# Replacements in a minibinder against an SIS domain-containing protein

The target was an SIS domain-containing protein from Gammaproteobacteria.

Target sequence: MEQRVIELFNQSIEAKMSAGEALVYPIVGSASLMVEALLSDCRIFTCGNGLSATLASTLSYLLLNQYRIERPGFAAFCLSSDTVVETGLSQQANFTEIYSRQLRALSRSGDILVLFSANSNASNLVQATQTAHDREMTVIAFTGPGDNNISALLTGEDVEVRVDTPDAYRIQEIQLLSVFTLCELIELHLFGG

Starting binder sequence: GRFSKESVEKFFKRLEKRLKFIKENPKEFFAFLGLDDDEDDDNPWHQYRRRIGKKYHPNMTMEEMIERVEKFYERMRERFLAE

A model of the two together, with the target as the first chain:
Amino acid sequence: MEQRVIELFNQSIEAKMSAGEALVYPIVGSASLMVEALLSDCRIFTCGNGLSATLASTLSYLLLNQYRIERPGFAAFCLSSDTVVETGLSQQANFTEIYSRQLRALSRSGDILVLFSANSNASNLVQATQTAHDREMTVIAFTGPGDNNISALLTGEDVEVRVDTPDAYRIQEIQLLSVFTLCELIELHLFGG
Amino acid sequence: GRFSKESVEKFFKRLEKRLKFIKENPKEFFAFLGLDDDEDDDNPWHQYRRRIGKKYHPNMTMEEMIERVEKFYERMRERFLAE
């Protein structure tokens, strides 16, 4: 039992060290986009399926409330947190449309979609990406190695924060660290240290 | 409001301090938004940032950027007092 705990912590350290150099610039680029949107009074939408919904909810919460600086909330909306909306849209339309339908109702040009995927080409994230582009949004996509259909839709204006490791749980640990890093960078640039 | 007088004063002072820093070091914040020109910088991510900054603000000056930050801070002050 103790040895397995040590092994898992070592795997986490190795994954973060391996990913860290590759993710610096995508994370800074994402922060720059988000600061630009906030300066323009735009909205941040987040989404993800399953455990990735927790990452989406965490980011939106920290933007709505605060990270380290007591401040007014930013306009951030998690599309993956309302059970009535998700089940209702799945029943009325289909599971593929659950995020895109919300974006069509709520978003405006210049808004940002931040999506989280660990290793899947989920159709509802693909359609959310397409809808975001149709509505002149910019996409920040947190992805893993198996998200080829999402990656293929991203334009030169979008950012992909791609964690290139096979274990979905290591991917999600790195994506969570990236969420905290984004929140810190945004607050540092807008409000100082 | 929802926040104490001390919290309001602390936040407003933070905005003043940050605005002063931006006014004294405008090139750093300008470059973070991708609004700078550096012809010798071939880093792909810096080029990406500049492409985005130029798309949204093709002719923004440092003075206009500072004014934009000032307007943002006015909105933040208003929201803080309303909460």

Every structure and effect reported here was computed rather than measured.

## 1. Tyr48Lys

The first replacement was Tyr48Lys, in the binder's third helix. It was predicted to help binding, and the mutant became the parent. Tyrosine had rested against target Glu157 and Val159, hydrogen bonding to the Glu157 backbone. Lysine bonded to the backbone of target Asp158 instead. A flexible, positive side chain plausibly suited this acidic loop, although no salt bridge appeared.

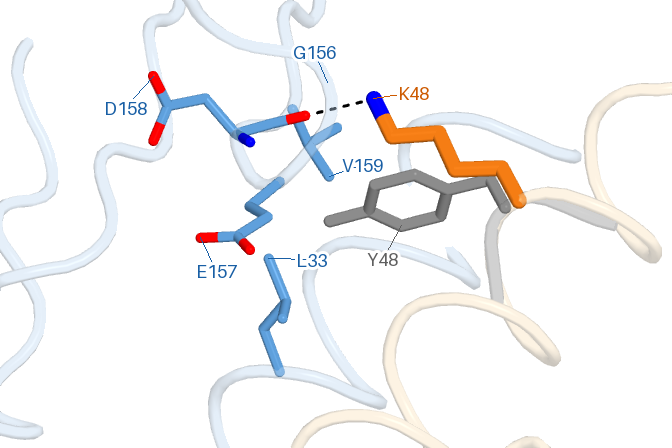
Tyr48Lys beside target Gly156 to Val159, with the old side chain gray, the new one orange and target residues blue. Each close-up shows one of several predicted models, with close polar atoms joined by dashes; a bond that most other predictions lack is treated as absent in the text.

## 2. Phe3Asn and Asn43Ile

Following Phe3Asn and Asn43Ile, both in binder loops, the complex showed impaired predicted binding, and the parent was kept. Phe3 had lain against target Glu70, which asparagine only grazed. Ile43, whose side chain cannot hydrogen bond, lost both the bond and the packing that Asn43 had made with target Tyr25. Either replacement could have been responsible.

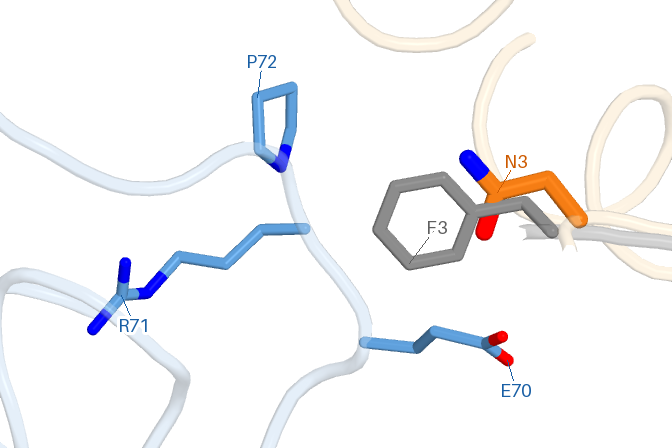
Phe3Asn beside target Glu70, Arg71 and Pro72.

## 3. Arg49Asp

According to the prediction, Arg49Asp in helix 3 made the binder worse at holding the target, so it was dropped. Arginine had only brushed target Val28 and Ser32, and aspartate made no lasting contact. Nearby, binder Asn43 and Lys48 lost their hydrogen bonds to the target. The cost may have been indirect, perhaps from adding negative charge to a helix facing an acidic loop.

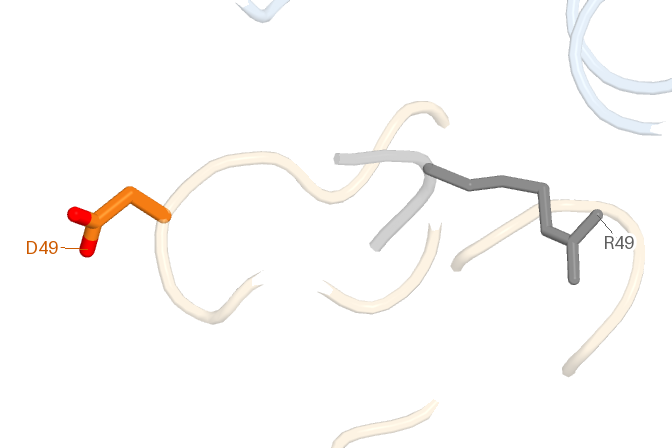
Arg49Asp, with the old binder laid onto the new pose and no target residue near enough to draw.

## 4. Ser7Arg and Arg14Asp

Next came Ser7Arg and Arg14Asp in helix 1. The pair hurt predicted binding and was not kept. Arg7 turned a hydrogen bond with target Glu70 into a salt bridge. The short Asp14, however, gave up arginine's packing against target Ile69 and Phe191 and its bond to the Gly192 backbone. That loss seemed the likelier cause, though neither replacement was tried alone.

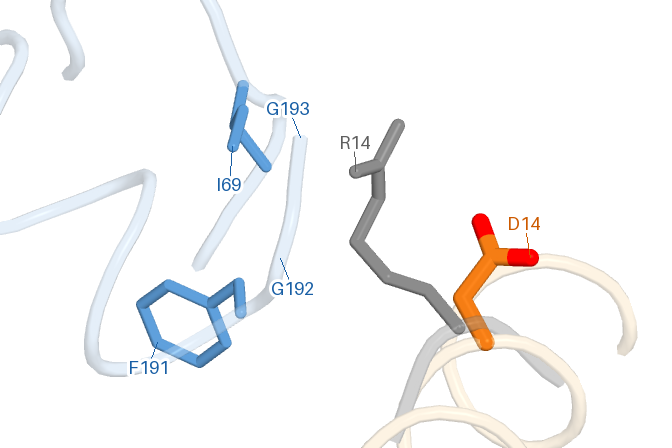
Arg14Asp beside target Ile69, Phe191, Gly192 and Gly193.

## 5. Trp45Tyr and Lys48Arg

Following Trp45Tyr and Lys48Arg in helix 3, modelled binding was impaired, and the parent stood. Tyr45 still met target Tyr25 and Pro26. Arg48 kept the bond to the target Asp158 backbone and added one to Gly156, while binder Arg51 lost its own bond there. These similar contacts did not readily explain the decline, though tyrosine offers less surface than tryptophan.

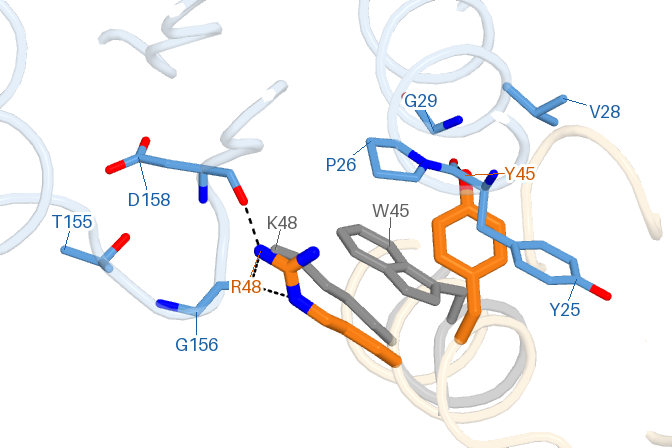
Trp45Tyr and Lys48Arg with target Tyr25, Pro26, Gly156 and Asp158.

## 6. Leu33Ala and Arg49Met

According to the prediction, Leu33Ala in helix 2 and Arg49Met in helix 3 made the binder better at holding the target. Both passed into the parent. Alanine gave up leucine's contact with target Val35 and scarcely reached Ser32. Methionine settled against target Gly29 and Leu33, whereas arginine had made only glancing contacts. A flexible nonpolar chain probably suited this helical surface, but its contribution was not isolated.

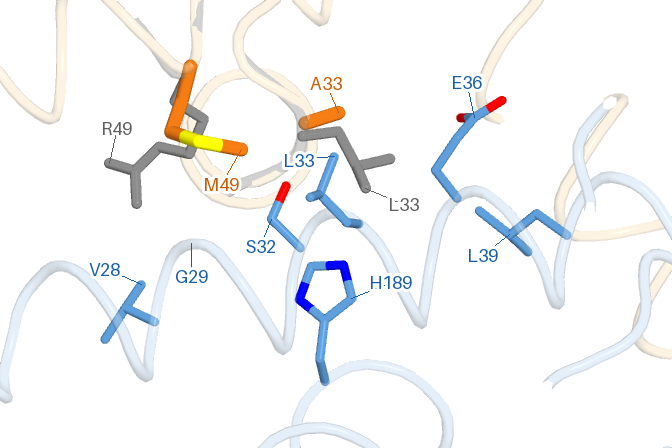
Binder Leu33Ala and Arg49Met with target Val28, Gly29, Ser32 and Leu33.

## 7. Trp45Thr, Tyr73Ser and Arg79Phe

This mutant combined Trp45Thr in helix 3 with Tyr73Ser and Arg79Phe in helix 4. It hurt predicted binding severely and was discarded. Thr45 reached target Val28 and the Tyr25 backbone but lost tryptophan's spread over Tyr25, Pro26 and Val159. Ser73 lost tyrosine's contact with target Phe191 and its bond to the Leu190 backbone. Phe79 stayed against target Pro72 but could not keep the salt bridge to Asp41. The losses may have added up.

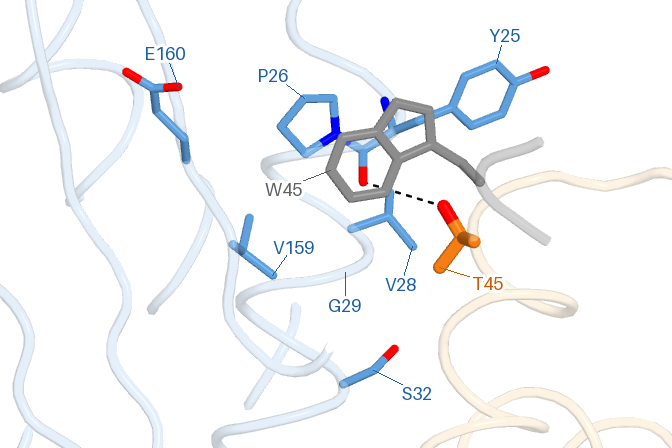
Trp45Thr beside target Tyr25, Pro26, Val28 and Val159.

## 8. Phe32Ser, His46Leu and Glu83Ser

Following Phe32Ser in helix 2, His46Leu in helix 3 and Glu83Ser at the C-terminus, computed binding was greatly impaired. None was retained. Phe32 had covered target Ala31, Ser32, Val35 and His189, whereas serine only skimmed His189. Leu46 lost histidine's contact with target Tyr25, and binder position 83 contributed little in either form. Removing the phenyl ring was the most plausible cause, though not separately tested.

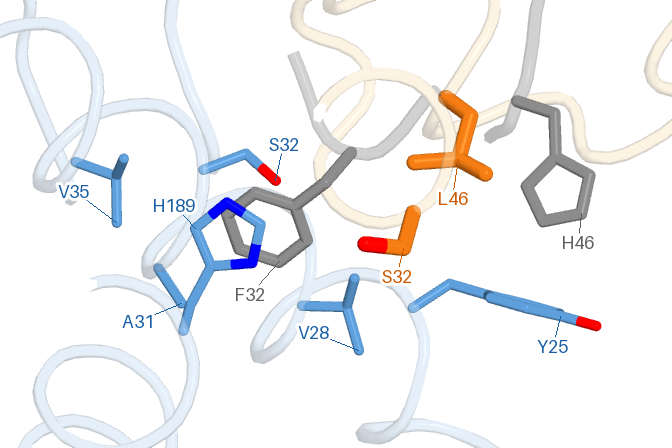
Binder Phe32Ser and His46Leu with target Tyr25, Ala31, Ser32, Val35 and His189.

## 9. Arg68Ile and Tyr73Asn

According to the prediction, Arg68Ile and Tyr73Asn in helix 4 made the binder far worse at holding the target, and the parent remained. Ile68 still touched target Leu39 but lacked arginine's salt bridge to Glu36 and hydrogen bond to Ser40. Asn73, like serine earlier, engaged neither target Leu190 nor Phe191. Small polar residues apparently lacked the reach needed there, although the loss at binder position 68 could have mattered as much.

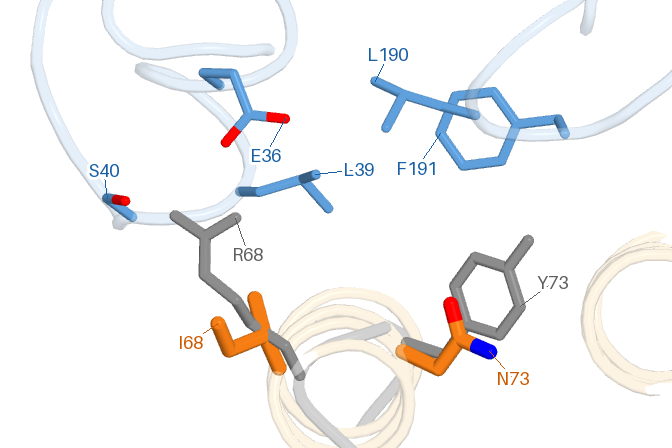
Arg68Ile and Tyr73Asn with target Glu36, Leu39, Ser40, Leu190 and Phe191.

## 10. Ala33Leu, Tyr56Lys and Phe80Met

Here the replacements were Ala33Leu, Tyr56Lys and Phe80Met, in helices 2, 3 and 4 respectively. Together they helped predicted binding, giving a new parent. The restored leucine leaned on target Glu36, and Lys56 exchanged tyrosine's hydrogen bond to target Thr138 for a salt bridge with Glu36. Met80 kept target Pro72 but released Glu70 and Arg71. Binder Phe29 also gained contact with target Val35 and Leu39. Charge pairing or closer packing of helix 2 could have explained the gain.

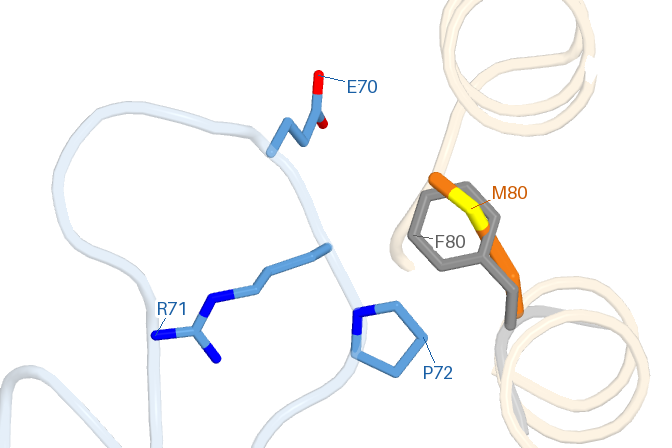
Phe80Met beside target Glu70, Arg71 and Pro72.

## 11. Arg2Lys

Following Arg2Lys in the binder's N-terminal loop, predicted binding was essentially unchanged, and the parent kept arginine. Lysine preserved the charge but lost the hydrogen bond to target Asn65 and found no other partner. That bond therefore seemed to contribute little.

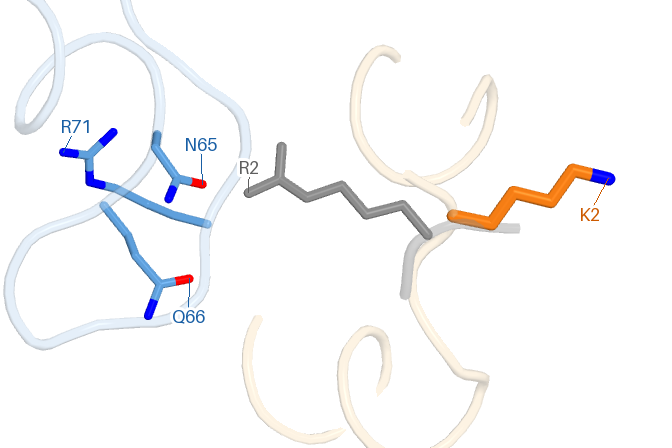
Arg2Lys beside target Asn65, Gln66 and Arg71.

## 12. Phe3Tyr and Trp45Leu

According to the prediction, Phe3Tyr in the N-terminal loop and Trp45Leu in helix 3 weakened the binder's hold, and neither was adopted. Tyr3 remained against target Glu70 and Arg71 and added a bond to the Arg71 backbone. Leu45 kept target Tyr25 and gained Val28 but lost Pro26 and Val159. Hydrophobicity alone may not have substituted for tryptophan's broad ring.

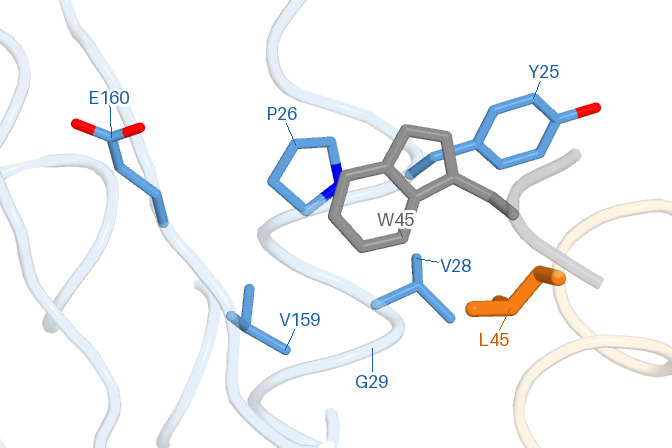
Trp45Leu beside target Tyr25, Pro26, Val28 and Val159.

## 13. Phe29Met

The next replacement was Phe29Met in helix 2. It left predicted binding about the same and was not carried forward. Phenylalanine had contacted target Val35, Leu39 and His189, while methionine only grazed His189. Binder Lys56 also lost its salt bridge to target Glu36, though they still touched. The contacts did not explain why these losses were tolerated.

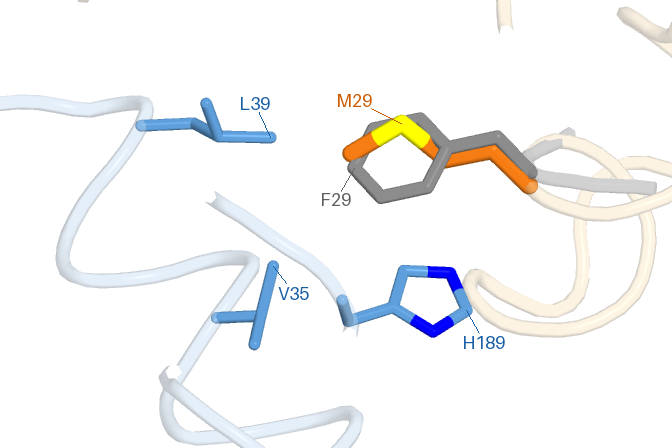
Phe29Met beside target Val35, Leu39 and His189.

## 14. Phe3Tyr and Arg75Tyr

Following Phe3Tyr in the N-terminal loop and Arg75Tyr in helix 4, the complex showed about the same modelled binding, so the parent stayed. Tyr3 again bonded to the target Arg71 backbone, while Tyr75 lost arginine's salt bridge to target Asp41. The effects were either small or offsetting. This tolerance pointed toward Trp45Leu as the liability in mutant 12.

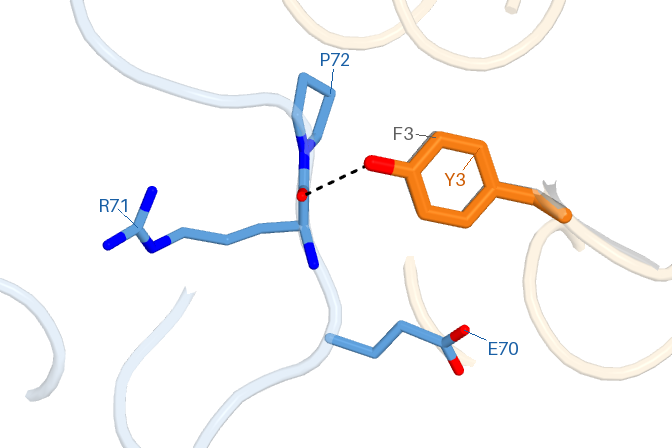
Phe3Tyr beside target Glu70, Arg71 and Pro72.

## 15. Phe11Asp and His57Tyr

According to the prediction, Phe11Asp in helix 1 and His57Tyr in the loop after helix 3 made the binder worse at holding the target. Both were dropped. Phe11 had nestled among target Ile69, Arg71, Pro72 and Phe191. Aspartate lost that packing and put a negative charge near target Glu70. Tyr57 preserved histidine's interactions with target Glu36 and added a bond to Ser40, so Asp11 seemed the likelier cause.

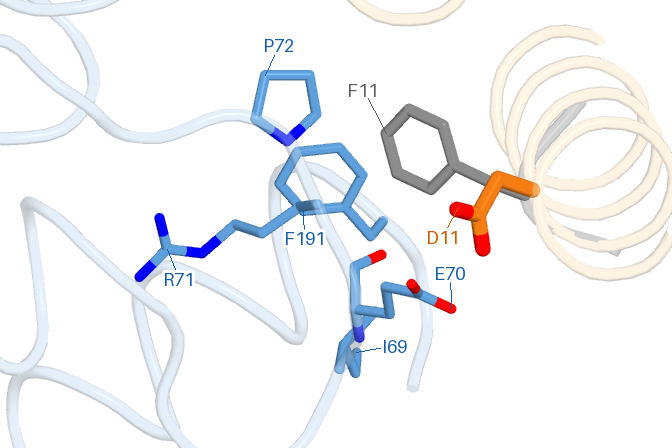
Phe11Asp beside target Ile69 to Pro72 and Phe191.

## 16. Phe29Trp, Trp45Val and Phe72Leu

This mutant carried Phe29Trp, Trp45Val and Phe72Leu, in helices 2, 3 and 4. It hurt predicted binding and was set aside. Trp29 gained hydrogen bonds to target His189 but left Val35 and Leu39. Val45, like leucine before it, touched target Tyr25 and Val28 without reaching Pro26 or Val159. Leu72 retained target Leu39 and Leu190 but lost Leu38 and Phe191. The new bonds apparently did not offset the reduced nonpolar coverage.

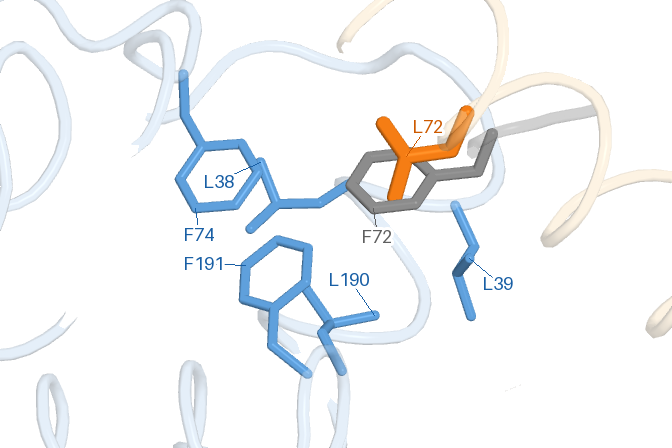
Phe72Leu beside target Leu38, Leu39, Phe74, Leu190 and Phe191.

## 17. Lys48Leu and Met80Gly

Following Lys48Leu in helix 3 and Met80Gly in helix 4, computed binding was impaired, and the parent was retained. Leucine could not reproduce lysine's hydrogen bonds to the backbone of target Gly156 and Asp158. Glycine, which also tends to destabilize helices, gave up most of the contact with target Pro72. Either loss could have accounted for the result.

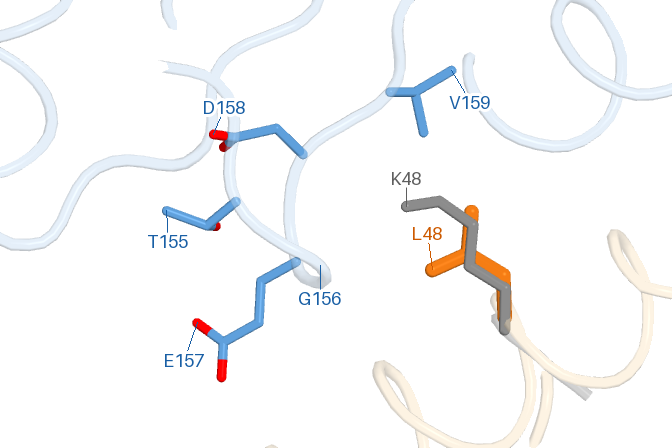
Lys48Leu beside target Thr155 to Val159.

## 18. Phe32Tyr and Asn43Gly

According to the prediction, Phe32Tyr in helix 2 and Asn43Gly in the following loop loosened the binder's hold, so neither was kept. Tyr32 still met target Ser32 and His189 but lost Ala31 and Val35, perhaps because its hydroxyl fitted that nonpolar patch poorly. Gly43 lost asparagine's bond and packing with target Tyr25, and binder Arg68 lost its salt bridge to target Glu36. The contributions could not be separated.

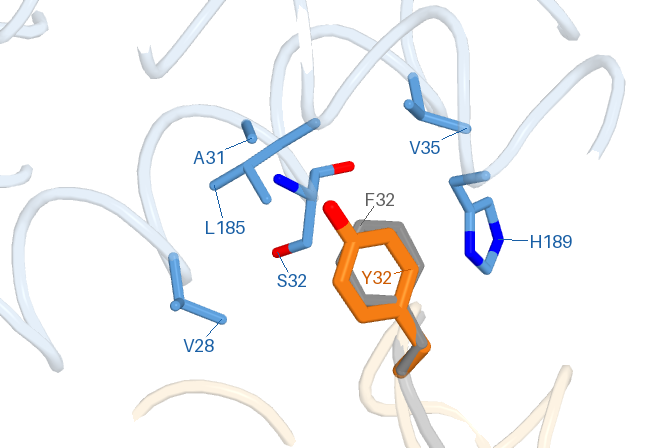
Binder Phe32Tyr beside target Ala31, Ser32, Val35 and His189.

## What the predictions favored

The best design was mutant 10, predicted to bind far better than the start. It differed from the start by Tyr48Lys, Arg49Met, Tyr56Lys and Phe80Met.

Final binder sequence: GRFSKESVEKFFKRLEKRLKFIKENPKEFFAFLGLDDDEDDDNPWHQKMRRIGKKKHPNMTMEEMIERVEKFYERMRERMLAE

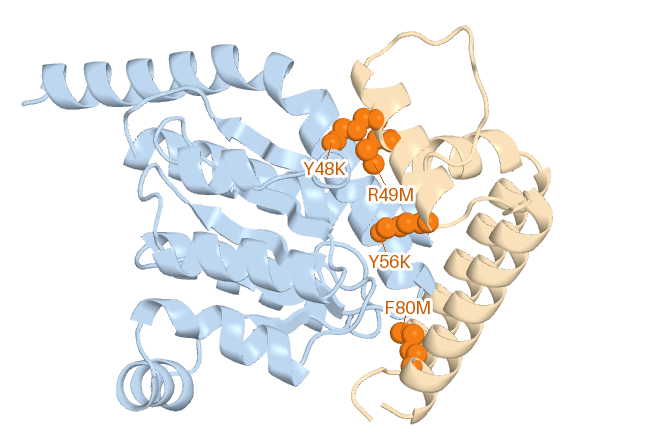
The final complex, with the target pale blue, the binder pale orange and side chains that differ from the start as orange spheres.

The predictions favored large aromatic side chains over the target's nonpolar patches. Binder Phe11, Phe72 and Tyr73 gathered around target Phe191, binder Phe32 covered target Ala31 and Val35, and binder Trp45 spanned target Tyr25, Pro26 and Val159. Every mutant that altered one of these fared worse, although each also carried other replacements.

Around those rings, the favored binder offered positive or hydrogen-bonding groups: Lys48 to the target's acidic Gly156 to Asp158 loop, Lys56 and Arg68 to target Glu36, Arg14 to the target Gly192 backbone, and Asn43 to target Tyr25. Nonpolar Met49 lay against target Gly29 and Leu33. Only Lys48 was shown to improve the prediction on its own, while binder positions 2 and 29 tolerated lysine and methionine respectively.

The predictions argued against shrinking the central aromatics, stripping away the polar links, or placing aspartate at binder positions 11, 14 or 49. Extra hydrogen bonds did not rescue mutants that had lost broad packing at those aromatic sites.